# Designing a minibinder against a Rieske-type ferredoxin subunit

This site asks a binder to accommodate many arginines, whose charged tips need water or polar partners, while also fitting small nonpolar side chains and exposed loop backbone. The target is a nitrite reductase/ring-hydroxylating ferredoxin subunit from Actinomycetota, possibly a single domain of it, and the binder has 92 residues.

Target sequence: MRVLDSDTDGRVTACREDELGDGERLLLKVGRRRIGLFRVDGRFFALHGVCPHAGGALCEGPLTGTTRTADDFFGFEYEREGRVLRCAWHGWEFDVESGQSLADPGLRARSYPVRIDDGAVVIDLRPPRRTTT

Starting binder: QKPIKILSYEEKKKMTIDEFIKKIAKGDKAEFPDPDIAEATYWSNIVSKYEKLKSKKEKRKLIRMLARLYRKSKNPDFREILANAIGDARAQ

Structure prediction before any mutation:
Amino acid sequence: MRVLDSDTDGRVTACREDELGDGERLLLKVGRRRIGLFRVDGRFFALHGVCPHAGGALCEGPLTGTTRTADDFFGFEYEREGRVLRCAWHGWEFDVESGQSLADPGLRARSYPVRIDDGAVVIDLRPPRRTTT
Amino acid sequence: QKPIKILSYEEKKKMTIDEFIKKIAKGDKAEFPDPDIAEATYWSNIVSKYEKLKSKKEKRKLIRMLARLYRKSKNPDFREILANAIGDARAQ
Repeated sequence: MRVLDSDTDGRVTACREDELGDGERLLLKVGRRRIGLFRVDGRFFALHGVCPHAGGALCEGPLTGTTRTADDFFGFEYEREGRVLRCAWHGWEFDVESGQSLADPGLRARSYPVRIDDGAVVIDLRPPRRTTT
Repeated sequence: QKPIKILSYEEKKKMTIDEFIKKIAKGDKAEFPDPDIAEATYWSNIVSKYEKLKSKKEKRKLIRMLARLYRKSKNPDFREILANAIGDARAQ
């Protein structure tokens, strides 16, 4: 786990782009917040590291695919290889890109914008600029 | 005093905005020994409730009432959770 501090704008430089290969992850702690950074098919995704279901270690779980019932009802098909994050504690499945639970439309893990800035992978932890005051 | 638990899909779907706000408001007086865990739960409840609302009018009402909770609260963890959830919900 890499322990970092955000800058005054709420951004954190997590690593160099070439430091993290496809299918790899980096576990971060930024202040009090746990974050998982994932590289999948050349793109970077950042999720809150705490499972919204019961507080488990979401980003420490396997990044695999998932199965579904085949259209003929007699088998299963494996899909989404490398894009399904399974919570380490209770096995809830989440889309790594969006944080959306595959099983429960009411369950989402917070995701954070990620950009590449001169070869550095930067995560934005702040809320969107508009307040609702 | 315990923070709100994850609300089921059916509970959020059936719950009025006023009922939802009453449940979320308990966070103002809550102690968060692990605010990171509390954030995951509260954020998920708020963002998913917002998405389920069918009309812009109802979405605006939810945001107005959450913003009121934010302005009245002196609990810094609760305020941060609300700000993040309001911002992310509106960005969709």

All structures and binding effects described here are computed, not measured. Each variant is compared with the parent, the best design so far. Mutations are always in the binder, and target residues are labelled as such.

## 1. Positions 51 and 84

The mutations are E to K at position 51 and N to I at position 84. E51, in helix 3, forms a salt bridge with target R108, while N84, in helix 5, rests against target R110.

Predicted affinity is essentially unchanged, and the parent stays. K51 finds no stable partner, and I84 keeps the contact with target R110. The mutations may be individually neutral or may offset each other.

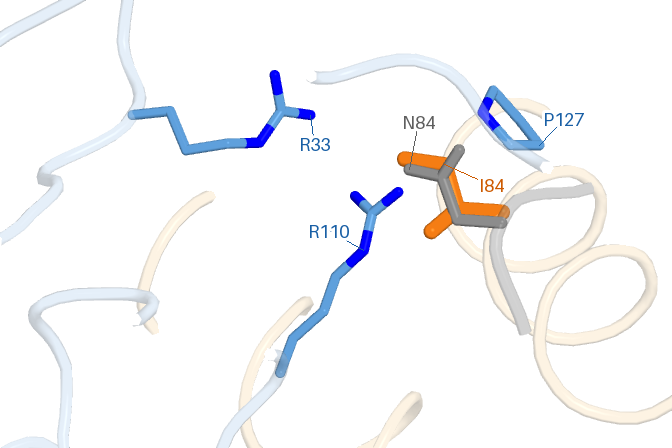
N to I at position 84 near target R33, R110 and P127, with the old side chain gray, the new one orange and target residues blue. These views use one predicted model apiece and draw its polar contacts as dashes; the text goes by what most predictions agree on, which may be fewer bonds.

## 2. Positions 40 and 52

This variant changes A to R at position 40 and K to Q at position 52, both in helix 3. A40 sits against target V50 and P52, whereas K52 only grazes target P105.

Computed binding drops sharply, and the pair is discarded. No reliable complex emerges. A long, charged arginine probably cannot fit the nonpolar space that alanine occupies, although the mutations are not separated.

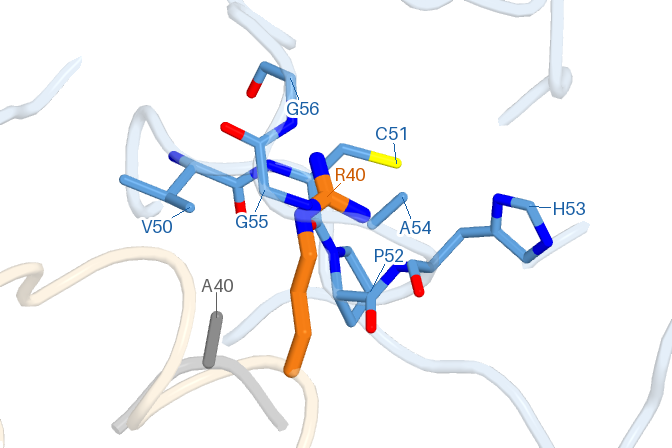
A to R at position 40, laid onto the parent's pose near target V50, C51 and P52.

## 3. Position 36

Helix 3 receives D to Q at position 36. D36 pairs with target R32, hydrogen-bonds to target H48 and the R34 backbone, and lies against target R33, H48 and V50.

The variant is expected to be a much weaker binder and is dropped. Q36 hydrogen-bonds to the target's R32 and R34 backbone but loses the salt bridge and its hold on target H48 and V50. Binder E39 also loses its bridge to target R32. This network seems to need a short, charged side chain.

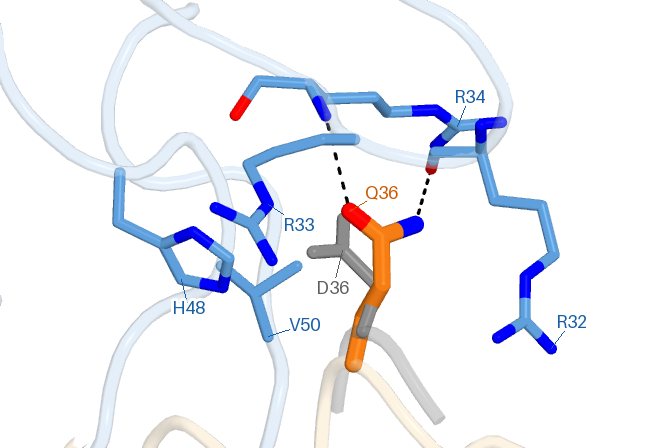
D to Q at position 36 among target R32, R33, R34, H48 and V50.

## 4. Position 84

Here N to I at position 84 is made alone, replacing the asparagine that touches target R110.

Predicted affinity is higher, and this becomes the parent. I84 still lies against target R110, where it plausibly suits the arginine's hydrocarbon stem. Binder E39 gives up its bridge to target R110 and settles against target R33 and H48. By inference, K51 cancelled this benefit in variant 1.

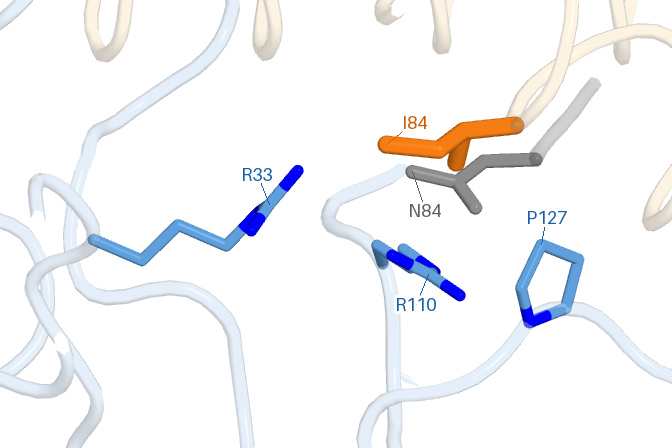
N to I at position 84 beside target R33, R110 and P127.

## 5. Position 34

The mutation is D to Y at position 34, a loop residue that forms a salt bridge with target R34.

It is predicted to be very harmful and is not kept. The binder has no dependable placement. Loss of the negative charge is a likely cause, perhaps compounded by the ring's bulk.

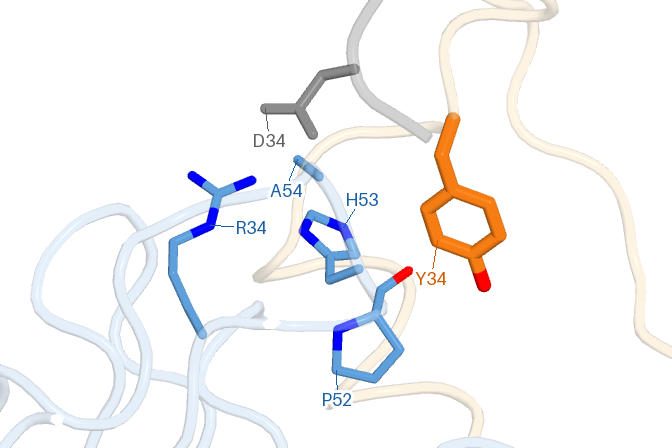
D to Y at position 34, laid onto the parent's pose near target R34, P52 and H53.

## 6. Positions 47 and 91

V to M at position 47 accompanies A to K at position 91. V47, in helix 3, brushes target R108, and A91, in helix 5, touches target P128.

Together they are predicted to be harmless but no improvement, so the parent stands. Neither new side chain holds a lasting target contact, suggesting that these peripheral positions contribute little.

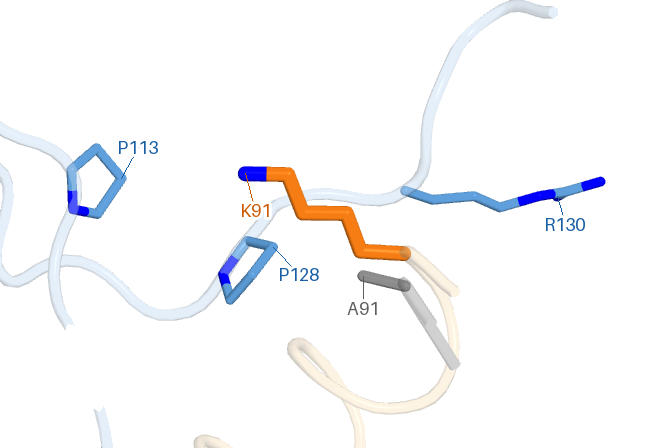
A to K at position 91 near target P128 and R130.

## 7. Positions 8 and 34

Both mutations fall in loops: S to L at position 8 and D to S at position 34. S8 has slight contact with target D104, and D34 pairs with target R34.

Computed binding goes down, and the variant is set aside. Neither replacement engages the target steadily. Serine is small, so the missing charge at 34 is a better explanation than crowding, though L8 may share responsibility.

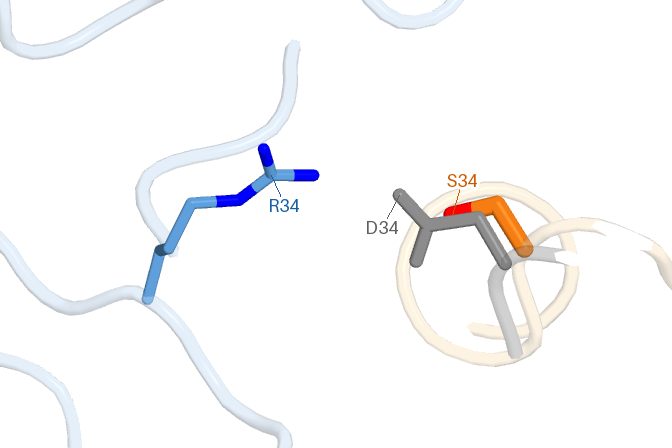
D to S at position 34 beside target R34.

## 8. Position 9

Helix 1 takes Y to W at position 9. Y9 lies on target P105 and makes a backbone hydrogen bond with target D104.

Predicted affinity stays about level, and tyrosine is retained. W9 covers target P105 and G106 without the hydrogen bond, apparently an even trade.

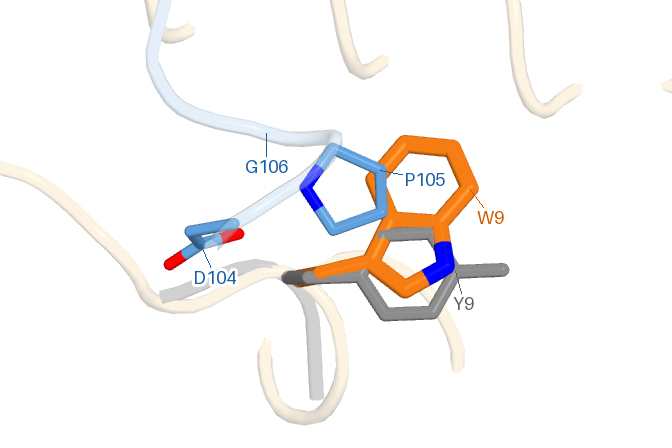
Y to W at position 9 near target D104, P105 and G106.

## 9. Positions 39 and 80

This variant combines E to K at position 39 with E to Q at position 80. From helices 3 and 5, both glutamates form salt bridges with target R32 and R33. E39 also rests against target R33 and H48.

Predicted affinity is far lower, and neither mutation is kept. The model finds no convincing binding mode. Removing both acids and placing a positive charge beside the arginines probably turns attraction into repulsion.

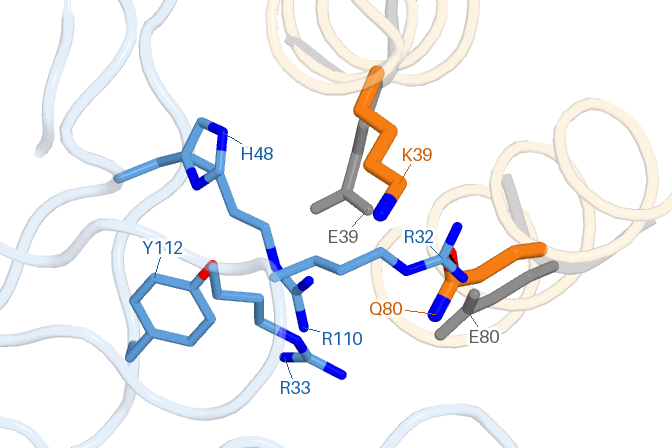
E to K at position 39 and E to Q at position 80 near target R32, R33 and H48.

## 10. Position 83

The mutation is A to Y at position 83, in helix 5, where alanine scarcely reaches target P127.

Computed binding goes up, making this the new parent. Y83 packs against target P127, and the favorable fit of an aromatic face on a proline ring likely explains the gain.

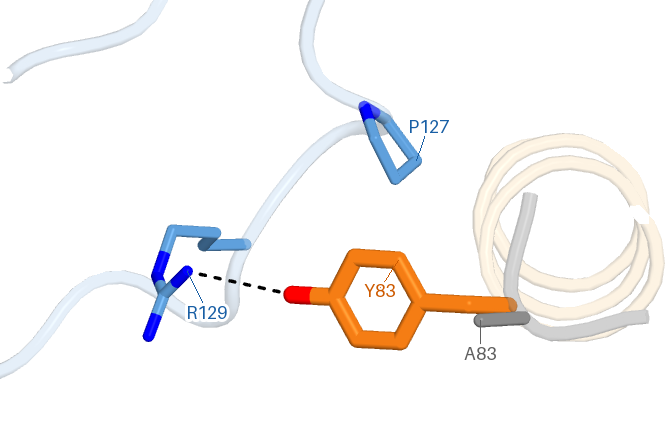
A to Y at position 83 near target P127 and R129.

## 11. Positions 6, 40, 44 and 92

The mutations are I to F at position 6, A to H at position 40, S to F at position 44 and Q to E at position 92. Loop residue I6 touches target P52, H53 and L107, and A40 touches target V50 and P52. S44 meets target P52 and hydrogen-bonds to the target's G106 and R108 backbone. The terminal Q92 hydrogen-bonds to target R108.

The set is predicted to be strongly harmful and is rejected. No trustworthy complex forms in the model. The new rings may overcrowd the area around target P52, but no single mutation can be blamed.

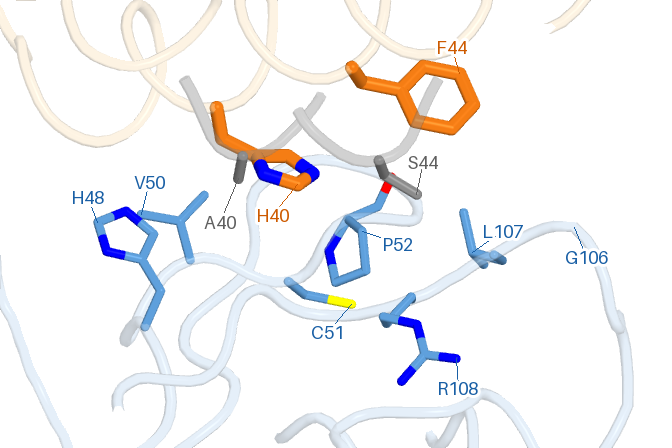
A to H at position 40 and S to F at position 44 near target V50, P52, G106 and R108.

## 12. Position 40

A to T at position 40 replaces the alanine facing target V50 and P52.

Computed binding falls steeply, so alanine stays. T40 touches the same residues, but binder T41 and S44 lose their contacts with target P52, and binder E39 leaves target H48. Even a small branch appears to push helix 3 away, consistent with the losses in variants carrying arginine or histidine here.

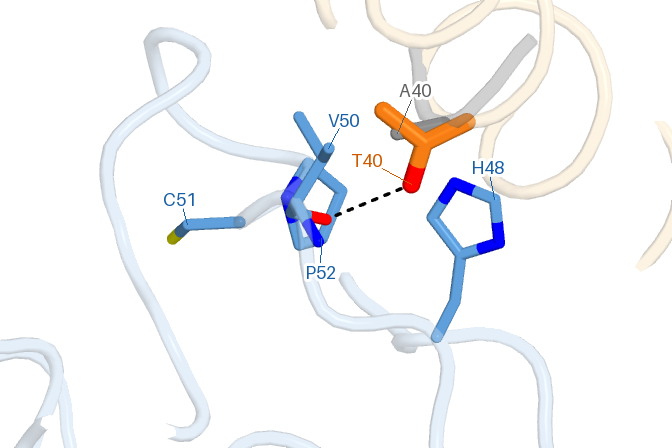
A to T at position 40 beside target H48, V50 and P52.

## 13. Position 39

E to A at position 39 removes the glutamate that bridges to target R32 and R33 and lies against target H48.

A much weaker binder is expected, and the parent is kept. A39 only skims target H48. Binder D77 takes up a salt bridge with target R32, but binder D36 loses its own. The acid at 39 thus seems important in itself, even without a repelling lysine.

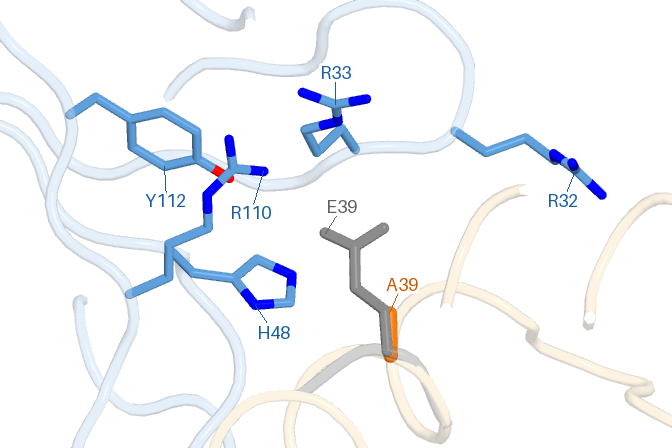
E to A at position 39 near target R32, R33 and H48.

## 14. Positions 8 and 34

S to K at position 8 is paired with D to Q at position 34. In the parent, S8 grazes target D104 and D34 bridges to target R34.

Predicted affinity is much lower, and the pair is dropped. The binder's placement becomes uncertain. The effect of K8 is unresolved, but tyrosine, serine and glutamine all lack the charge that position 34 appears to need.

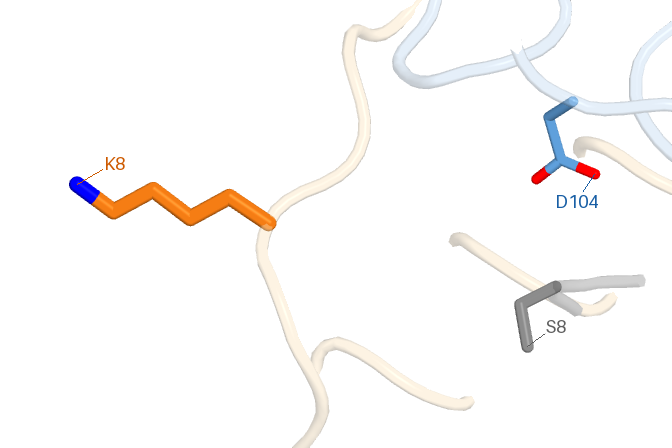
S to K at position 8, laid onto the parent's pose beside target D104.

## 15. Position 35

The mutation is P to V at position 35, where proline begins helix 3 and leans on target R32.

This is predicted to be severely harmful, and proline remains. No credible docking results. The contact alone hardly explains so large a loss. Proline may instead fix the backbone that aims binder D34 and D36.

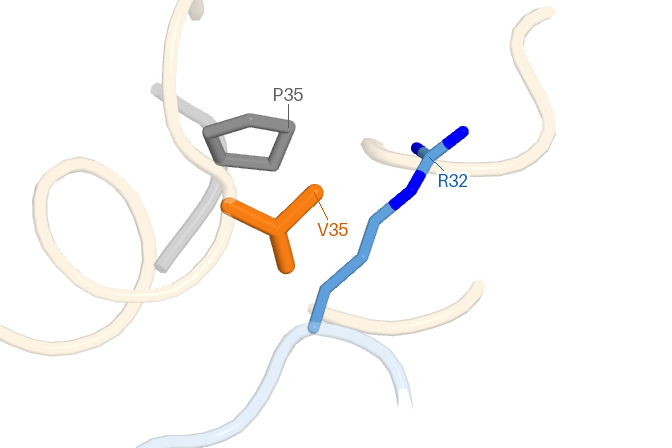
P to V at position 35 beside target R32.

## 16. Positions 6 and 43

I to H at position 6 comes with W to Y at position 43. I6 contacts target P52, H53 and L107, while W43, in helix 3, spans target R108, A109 and R110.

The variant is expected to be a stronger binder and becomes the parent. H6 stays against target H53 and L107 and adds a hydrogen bond to target D104. Y43 retains only target R110. The new polar contact may help, but the credit belongs to the pair.

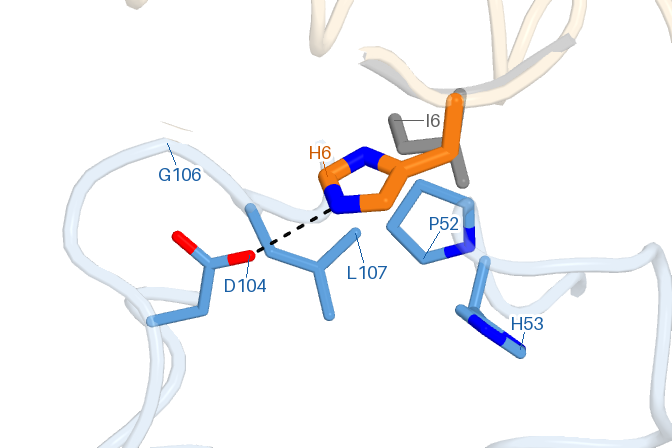
I to H at position 6 near target H53, D104 and L107.

## 17. Positions 8, 37, 41 and 48

The mutations are S to P at position 8, I to V at position 37, T to I at position 41 and S to T at position 48. S8 brushes target D104. In helix 3, I37 touches target V50 and G55, T41 hydrogen-bonds to the target's P52 backbone, and S48 lies against target G106 and hydrogen-bonds to its backbone.

The combination is predicted to be helpful and is carried forward. P8, V37 and T48 preserve their predecessors' contacts. I41 trades the hydrogen bond for packing on target P52, which binder A40 no longer touches. Better nonpolar fit or a stiffer loop could contribute, but no mutation is isolated.

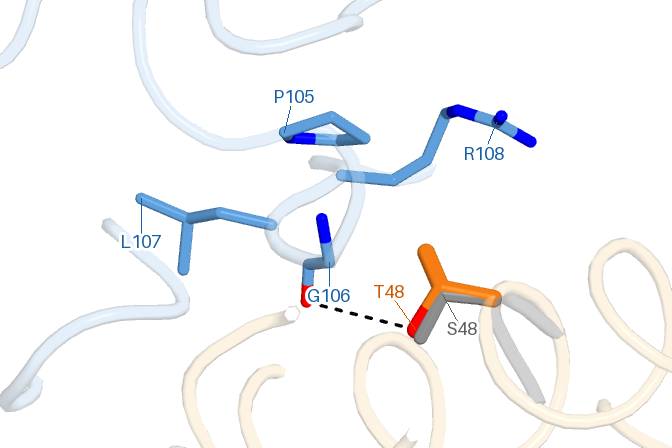
S to T at position 48 near target P105, G106 and L107.

## What the target wants

Variant 17 is the best design overall, with far higher predicted affinity than the start and a confidently modelled interface. It carries the mutations from variants 4, 10, 16 and 17.

Final binder: QKPIKHLPYEEKKKMTIDEFIKKIAKGDKAEFPDPDVAEAIYYSNIVTKYEKLKSKKEKRKLIRMLARLYRKSKNPDFREILYIAIGDARAQ

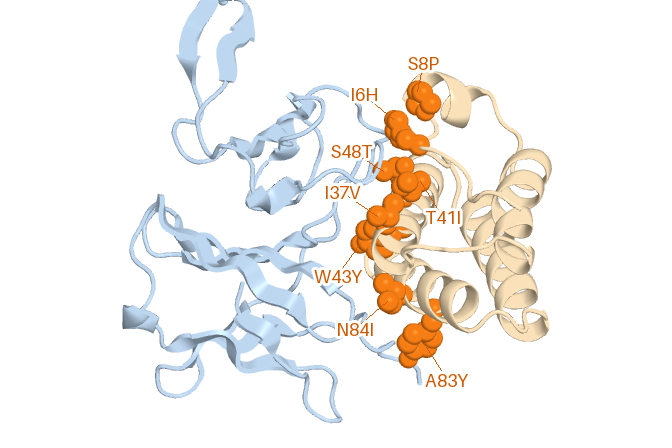
The final complex, with the target pale blue, the binder pale orange and side chains that differ from the start as orange spheres.

The predictions favor an acidic cluster facing target R32, R33 and R34. Binder D34, D36 and E39 form its core, joined by E80, with P35 probably setting the geometry. Binder E51 also appears worth keeping opposite target R108.

Around target V50 and P52, they favor a close nonpolar fit, with alanine at binder position 40, flanked in the best design by V37 and I41. Small hydroxyl side chains at 44 and 48 reach the target's loop backbone. Farther out, binder I84 on target R110 and Y83 on target P127 each raise computed binding, while H6 and Y43 are supported only as a pair. Either tyrosine or tryptophan serves at position 9.

The changes to avoid, on these predictions, are neutralizing or reversing the core acids, replacing P35 and adding bulk at position 40.